# Substitutions in a nanobody directed at a winged helix-turn-helix protein

The target was a winged helix-turn-helix domain-containing protein from Enterobacteriaceae, and the sequence used may represent a single domain of it. The site was a largely helical surface on which hydrophobic and aromatic side chains lay among charged ones.

Target sequence: MAFPSYKEIEIPLLLEIYNRGGEVSSSSCYKPLGKIFGLTHTEMTILLPDDTNRPQWNNMVQWARKKLVDYKYLHNAKESGLGIWKLTPDGIKKAESLSTRLNIDYPDDVPETFESPRII

Starting nanobody (VHH): QVQLVESGGGSVQAGGSLRLSCAASGSVSYLLRQAWFRQAPGKGREGVAVISLGTKYADAVKGRFTISQDNAKNTLYLQMNSLKPEDTAMYYCAAGYLSFDVSLPFDVNENYYWGQGTQVTVSS

Co-folded model of the target and the binder:
Amino acid sequence: MAFPSYKEIEIPLLLEIYNRGGEVSSSSCYKPLGKIFGLTHTEMTILLPDDTNRPQWNNMVQWARKKLVDYKYLHNAKESGLGIWKLTPDGIKKAESLSTRLNIDYPDDVPETFESPRII
Amino acid sequence: QVQLVESGGGSVQAGGSLRLSCAASGSVSYLLRQAWFRQAPGKGREGVAVISLGTKYADAVKGRFTISQDNAKNTLYLQMNSLKPEDTAMYYCAAGYLSFDVSLPFDVNENYYWGQGTQVTVSS
Repeated sequence: MAFPSYKEIEIPLLLEIYNRGGEVSSSSCYKPLGKIFGLTHTEMTILLPDDTNRPQWNNMVQWARKKLVDYKYLHNAKESGLGIWKLTPDGIKKAESLSTRLNIDYPDDVPETFESPRII
Repeated sequence: QVQLVESGGGSVQAGGSLRLSCAASGSVSYLLRQAWFRQAPGKGREGVAVISLGTKYADAVKGRFTISQDNAKNTLYLQMNSLKPEDTAMYYCAAGYLSFDVSLPFDVNENYYWGQGTQVTVSS
């Protein structure tokens, strides 16, 4: 499986944060997002060229996060704190709009887990 | 890890109807851009309908074809009415990730997962 482009990560990242209550630690995002894109453990551990310990996948997610800050859907680190990714009010509205338009089901009866609704 | 399987193809007389289905399985979360393409013999693959932030149809099928989805069943549909001989083609289901960047809805170079196709034959 080839890596998605960072542009393809932006909406799944936005929705993943939204589905988890609107605020997450950054470190908690990499593995669940990788699974959403069907990445294996091995693929998620591939390091950047020229980086001694930084996974390529984590870097791509960080670029997607930076774009969400630029769009003003996420707070920057000054606003939410280092390592904390938090939706702005606009980010919440955008996530709700995308979910409603694409018939993404937000279950009231589903246990608190990381499982996302299946969408095609 | 993502599988798309089309069904519902077949032979029909001009003026008839068919409903195509595409069942999705695997890691299909957030595949929010879903489409039908078709390819007639000796021709390139062309877009028929896409559903993403909205719907868009090729001019040749507007008013006759309807794309829809049932997320509970992980299934994409194409209702084809008033079929014409020129609709004869292999029909392919496609699914991909949505981005904020504007892209052409029918670009086959988009990063799609593809089904194997289902044949539709319309006789005059």

All structures and effects on binding described here came from computational prediction, and none was measured experimentally. Residues are numbered sequentially along each chain, without an antibody numbering scheme. Each variant was made from, and compared with, the best design so far, called the template.

## CDR3 and the CDR1 edge

The binder's Ser99, in CDR3, rested against target Lys7. With Ser99Thr, the variant ranked higher and became the template. Thr99 kept that contact and also reached target Glu8, although binder Gln1 left target Gly38 and binder Tyr30 lost a hydrogen bond to target Asn19. The added methyl group probably improved the fit against the helix.

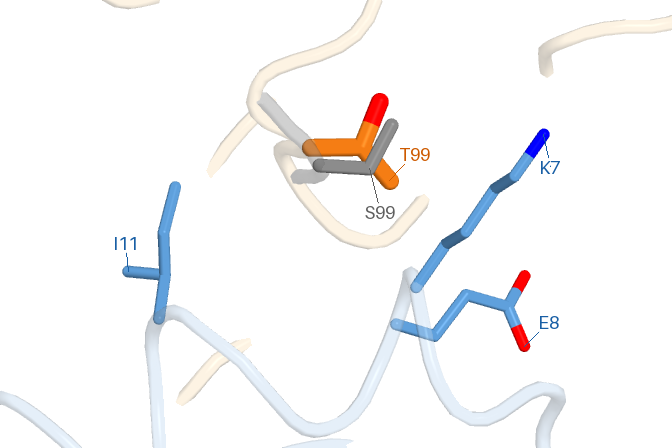
Ser99Thr beside target Lys7, Glu8 and Ile11, with the old side chain gray, the new one orange and target residues blue. Dashes in these pictures mark polar contacts in a single prediction; a bond that most other predictions lack is treated as absent in the text.

The next variant combined Ser29Tyr in CDR1, Thr55Val in CDR2, and Pro105Asp and Phe106Leu in CDR3, all at positions without steady target contact. It was a better predicted binder, and all four substitutions were carried forward. In a shifted pose, only Tyr29 of the four engaged the target, lying along Pro117, Arg118 and Ile119 and hydrogen-bonding to the backbone of the first two. The gain could not be assigned to any one substitution.

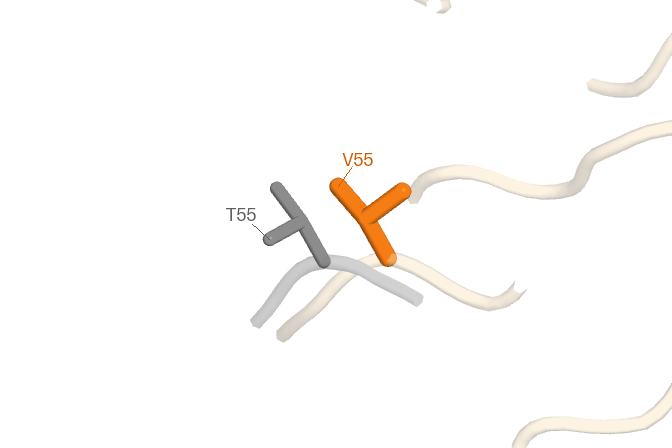
Thr55Val, with no target residue near enough to be drawn.

Tyr29Phe, Tyr30Phe, Phe100Trp and Tyr113Gln were made together. In CDR1, Tyr29 held target Pro117 to Ile119, while Tyr30 touched target Pro12, Leu15 and Ile36 and hydrogen-bonded to Glu16. In CDR3, Phe100 occupied a pocket formed by target Glu10, Ile11, Tyr71, Tyr73 and Lys94, and Tyr113 had no steady partner. This variant ranked far lower. The binder moved, Phe29 disengaged and Phe30 lost Glu16, whereas Trp100 hydrogen-bonded to Glu10 and additionally reached target Leu14, Leu68 and Leu98. The missing hydroxyls or the bulkier indole may have been costly, but their effects were not separated.

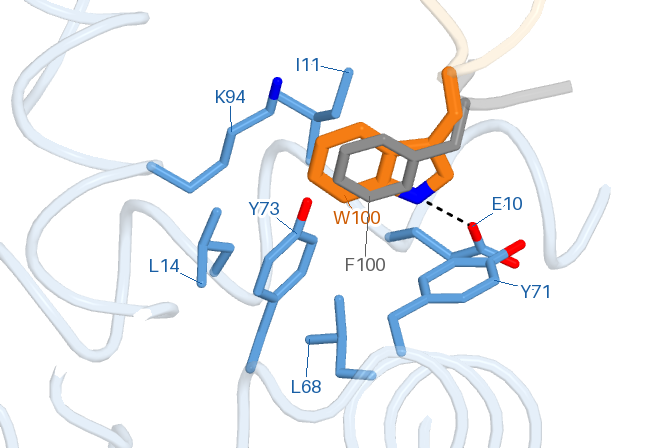
Phe100Trp among target Glu10, Ile11, Leu14, Leu68, Tyr71, Tyr73 and Lys94.

## The CDR2 margin

Ser52Gly removed a CDR2 side chain that only grazed target Leu102. The ranking was essentially unchanged, and the template was kept. As the pose adjusted, the Gly52 backbone hydrogen-bonded to target Arg101, while binder Asp101 lost its salt bridge to target Lys7. These changes may have offset each other.

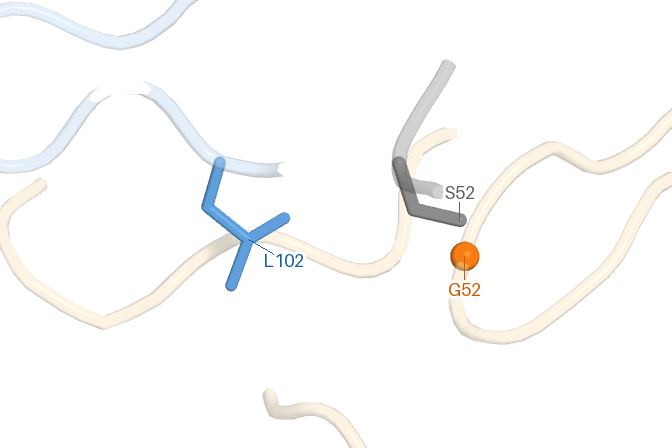
Ser52Gly next to target Leu102.

Ser52Asp placed a carboxylate at the same lightly touching position and gave a far poorer predicted binder. The pose changed, yet Asp52 still only brushed target Leu102. The contacts did not explain the loss, although a charge partly shielded from water and lacking a partner could have been responsible.

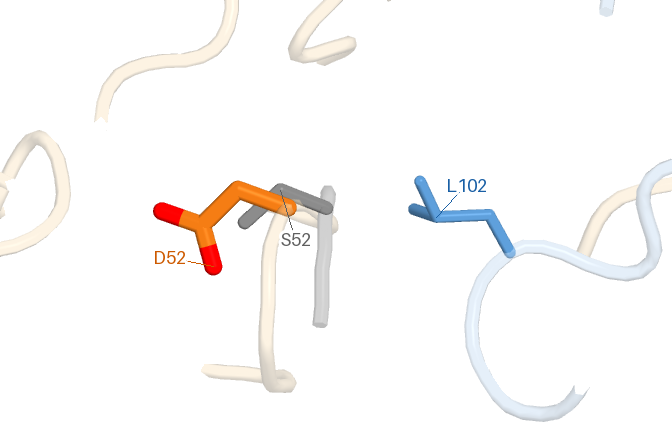
Ser52Asp next to target Leu102.

## The aromatic residues of CDR1 and CDR3

Tyr29Thr replaced the binder ring that lay along target Pro117 to Ile119. The variant ranked about level with the template and was not adopted. Thr29 made no steady contact in the altered pose, which suggested that the tyrosine's interactions, extensive as they looked, were dispensable.

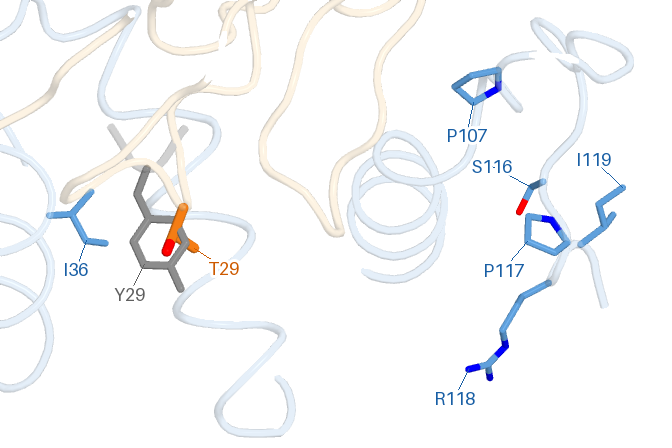
Tyr29Thr with target Ile36, Pro107 and Ser116 to Ile119.

Another variant joined Tyr29Ala to Leu53Pro in CDR2 and to Tyr97Arg and Asp101Asn in CDR3. On the target, Tyr29 had contacted Pro117 to Ile119, Leu53 had touched Leu102, Tyr97 had lain against Glu8 and Phe37, and Asp101 had paired with Lys7. The combination ranked far lower. After repositioning, Ala29 met target Ile36, Pro53 met target Arg101, and Arg97 added a salt bridge to Glu8. However, the Lys7 bridge disappeared, and binder Thr99 and Asn111 both lost Glu8. Disturbed CDR3 contacts were a plausible cause, though no substitution was isolated.

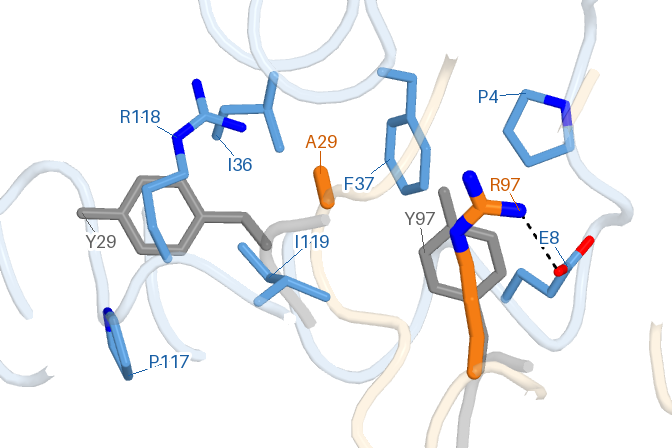
Tyr29Ala and Tyr97Arg with target Pro4, Glu8, Ile36, Phe37 and Pro117 to Ile119.

Phe100Gly, Asp101Asn, Asn111Arg and Tyr113Arg were all in CDR3. Phe100 had filled the pocket, Asp101 had paired with target Lys7, Asn111 had hydrogen-bonded to target Glu8, and Tyr113 had lacked steady contact. The result was a far poorer predicted binder. In the new pose both arginines formed salt bridges with Glu8, and Arg111 also reached target Phe3 and Pro4. Gly100 scarcely met target Glu10, Asn101 disengaged and Thr99 lost Glu8. The added ion pairs apparently could not make up for these losses.

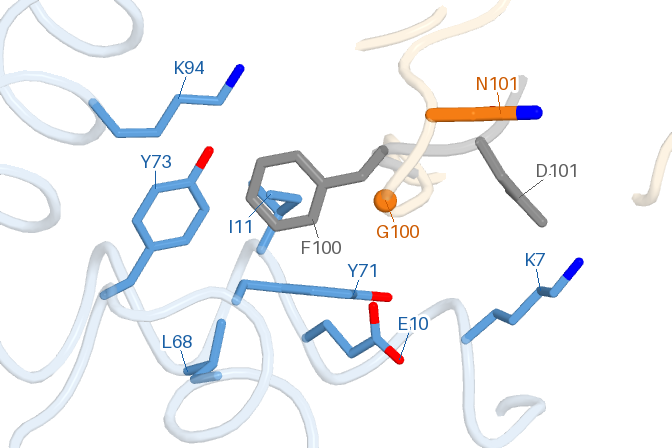
Phe100Gly and Asp101Asn with target residues including Lys7, Glu10, Ile11, Tyr71 and Tyr73.

Tyr97Arg alone exchanged the binder ring adjoining target Glu8 and Phe37 for a flexible cation. It ranked lower. Arg97 retained both neighbors in a shifted pose and formed a salt bridge with Glu8, so the tyrosine's particular fit beside Phe37 was probably worth more than an ion pair competing with water.

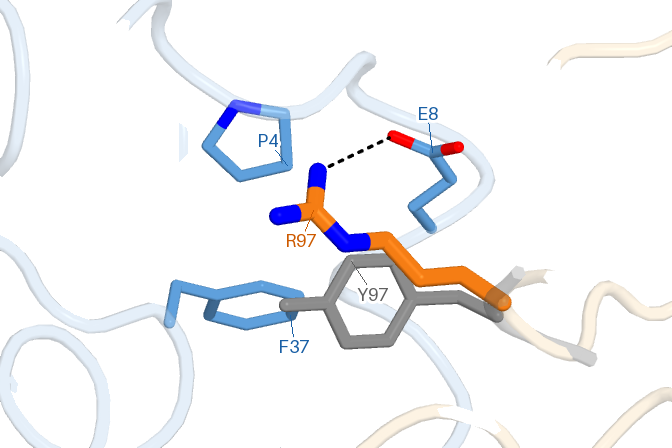
Tyr97Arg near target Pro4, Glu8 and Phe37.

Phe100Gly alone removed the binder ring from among target Glu10, Ile11, Tyr71, Tyr73 and Lys94. This variant ranked far below the template. Gly100 had no lasting contact and the binder moved, consistent with the phenyl ring serving as a hydrophobic anchor. Glycine may also have loosened the loop.

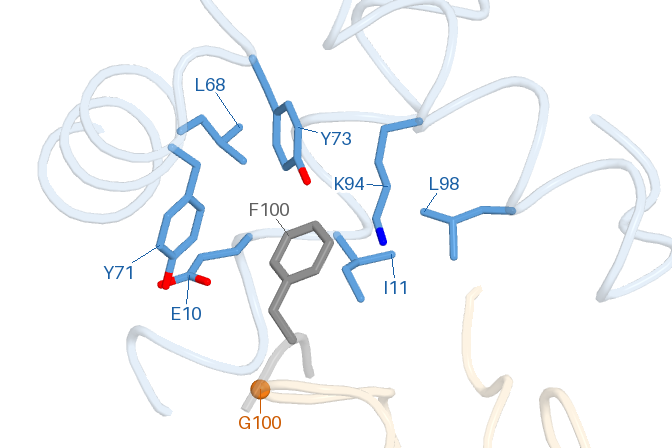
Phe100Gly with target residues including Glu10, Ile11, Tyr71, Tyr73 and Lys94.

Tyr29Ser, Tyr30Ser, Tyr97Arg and Asn111Asp were then combined. The two CDR1 tyrosines had covered target Pro117 to Ile119 and Pro12, Leu15, Glu16 and Ile36, respectively. Tyr97 had adjoined target Phe37 and shared Glu8 with Asn111. Predicted binding was far poorer. Both serines ended up just skimming target Tyr106, and binder Leu98 lost target Ile11. Arg97 paired with Glu8, but Asp111 brought a like charge close to that glutamate. Repulsion and lost aromatic surface probably added to the cost of Tyr97Arg.

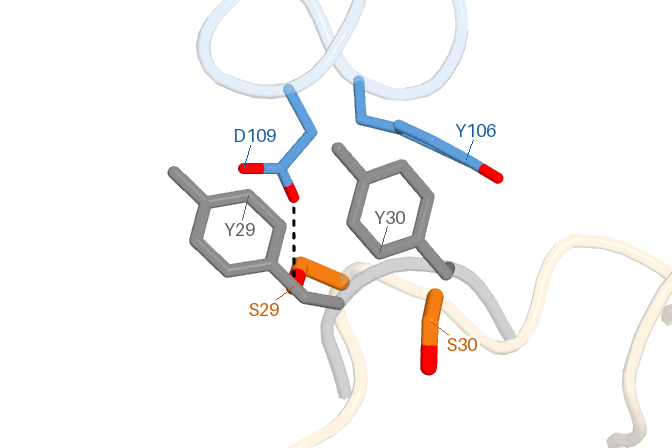
Tyr29Ser and Tyr30Ser near target Tyr106 and Asp109, with the old binder laid onto the new pose.

## The start of CDR1 and the CDR3 pocket

Ser27Arg, Val28Ile and Tyr29Leu in CDR1 accompanied Phe100Ile. Ser27 had lightly touched target Lys35, Ile36 and Gly38, Val28 had no steady partner, Tyr29 had lain along target Pro117 to Ile119, and Phe100 had filled the pocket. The variant ranked lower. With the pose changed, Arg27 hydrogen-bonded to the Lys35 backbone and met Gly38, Leu29 contacted Ile36 and Arg118, and binder Thr99 lost target Glu8. Ile100 kept target Ile11, Tyr71 and Tyr73 but not Glu10 or Lys94, so incomplete filling of the pocket may have contributed.

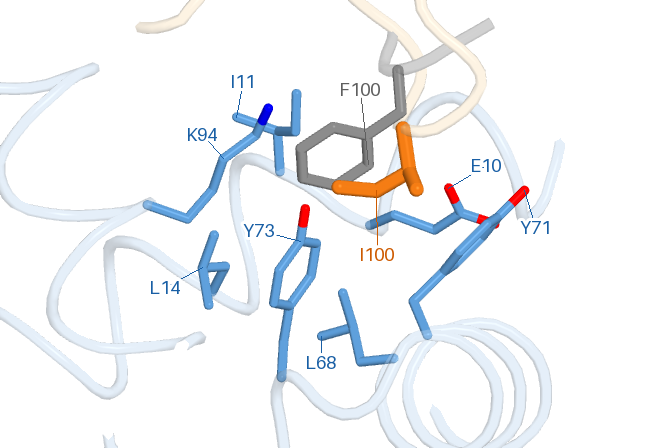
Phe100Ile with target residues including Glu10, Ile11, Tyr71, Tyr73 and Lys94.

Ser27Thr added a methyl group to the binder serine that skirted target Lys35, Ile36 and Gly38. It produced a better predicted binder, which became the template. The pose shifted and Thr27 itself made no steady contact, leaving the gain unexplained by its interactions. The branched side chain may have influenced the shape of CDR1.

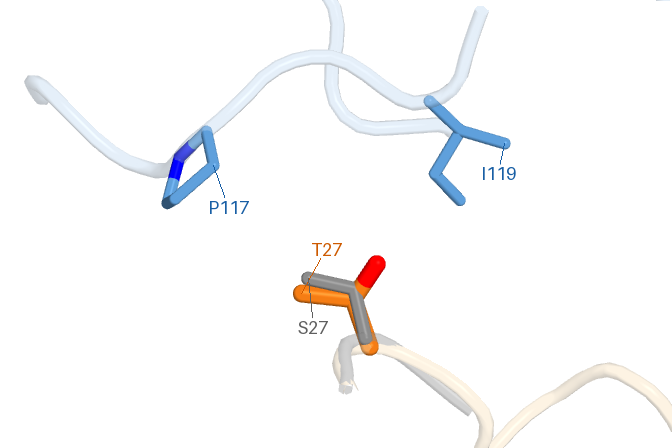
Ser27Thr with target Pro117 and Ile119, the old binder being laid onto the new pose.

Phe100Tyr added a hydroxyl to the binder ring enclosed by target Glu10, Ile11, Tyr71, Tyr73 and Lys94. The variant ranked far lower. Although the binder moved, Tyr100 had the same neighbors, so the contacts alone gave no explanation. The pocket may have lacked room or a hydrogen-bonding partner for the hydroxyl.

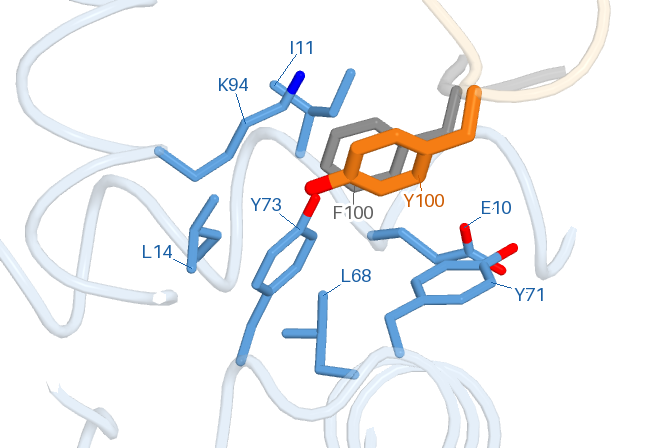
Phe100Tyr among target Glu10, Ile11, Leu14, Leu68, Tyr71, Tyr73 and Lys94.

## The surface around the pocket

The binder's Leu98, in CDR3, sat against target Ile11. Leu98Lys made it a far poorer predicted binder. In the resulting pose, Lys98 made only glancing contact with target Lys7, Ile11 and Leu102, and binder Asn111 lost its hydrogen bond to target Glu8. A positive charge was probably ill suited to a hydrophobic spot beside another lysine.

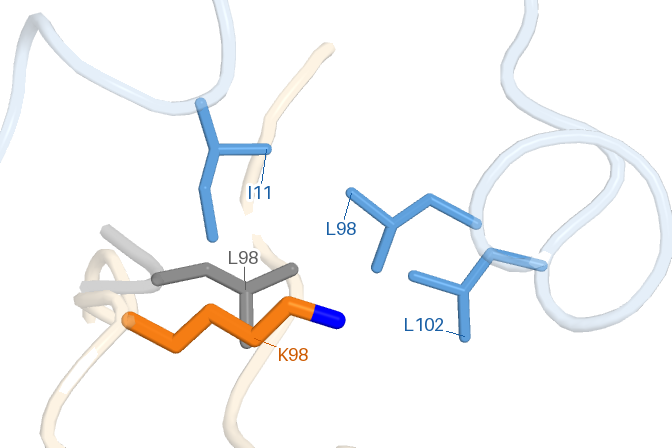
Binder Leu98Lys with the target's Ile11, Leu98 and Leu102.

Tyr30Trp enlarged a CDR1 residue that, in this template, contacted target Ile36, Ile104 and Tyr106. It ranked lower. Trp30 kept Ile36 and Ile104 and gained target Pro12 and Leu15, but lost Tyr106. Accommodating the indole may have pushed the binder into a less favorable position.

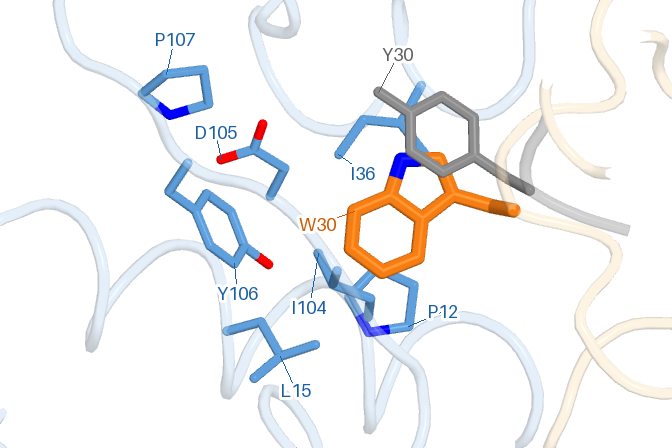
Tyr30Trp with target Pro12, Leu15, Ile36 and Ile104 to Pro107.

Tyr97Trp enlarged the CDR3 ring beside target Glu8 and Phe37, and the variant was a poorer predicted binder. Trp97 retained both partners, but the pose changed: binder Tyr30 traded target Ile36 for Leu102, and binder Leu31 met target Pro12. Together with Tyr97Arg, this suggested that tyrosine's size and shape mattered, beyond aromatic character alone.

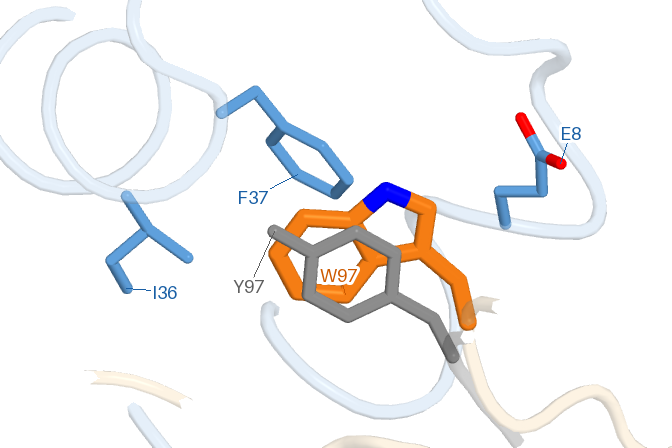
Tyr97Trp near target Glu8, Ile36 and Phe37, with the old binder laid onto the new pose.

Ser52Asn altered a CDR2 residue with no steady contact in this template. The ranking stayed about the same, and serine was retained. Asn52 just reached target Arg101 in a shifted pose. Since glycine and asparagine were both tolerated, the penalty for aspartate on the earlier template probably reflected charge more than size.

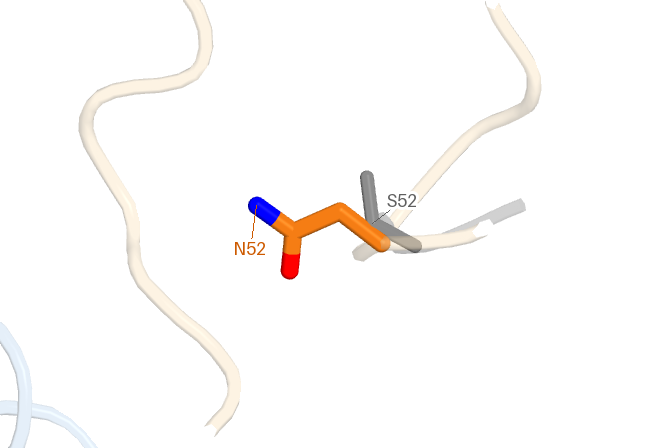
Ser52Asn, with no target residue near enough to be drawn.

## The resulting interface

The best design was the Ser27Thr variant, which also carried Ser29Tyr, Thr55Val, Ser99Thr, Pro105Asp and Phe106Leu. It ranked far higher than the starting nanobody, and its interface was predicted with confidence.

Final sequence: QVQLVESGGGSVQAGGSLRLSCAASGTVYYLLRQAWFRQAPGKGREGVAVISLGVKYADAVKGRFTISQDNAKNTLYLQMNSLKPEDTAMYYCAAGYLTFDVSLDLDVNENYYWGQGTQVTVSS

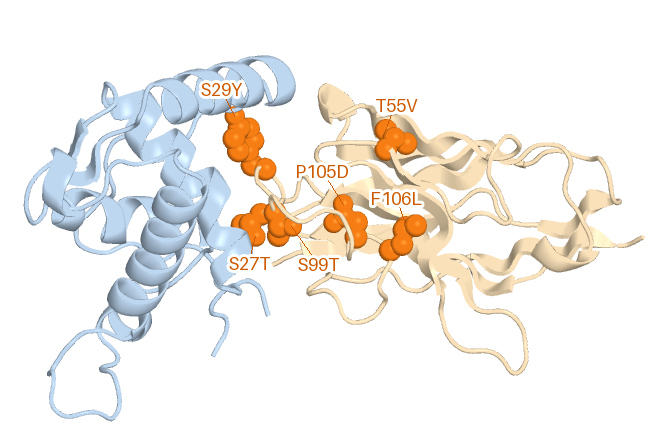
The whole final complex, with the target pale blue, the binder pale orange and side chains that differ from the start as orange spheres.

The predictions favored an interface carried mainly by CDR3. They called for phenylalanine at binder position 100, in the pocket of target Glu10, Ile11, Tyr71, Tyr73 and Lys94, with hydrophobic Leu98 against target Ile11 and Tyr97 beside target Glu8 and Phe37. Small, branched Thr99 met target Lys7 and Glu8, and neutral Asn111 hydrogen-bonded to Glu8. In CDR1, Tyr30 and Leu32 together covered target Ile36, Leu102, Ile104 and Tyr106, while threonine was preferred to serine at position 27 despite making no steady contact.

Binder position 29 tolerated threonine, and position 52 tolerated small neutral residues. The predictions disfavored removing or hydroxylating the Phe100 ring, enlarging Tyr30 or Tyr97 to tryptophan, and introducing aspartate at 52, arginine at 97 or lysine at 98. Overall, they favored closely fitting aromatic and hydrophobic side chains over extra bulk or new salt bridges to target Glu8.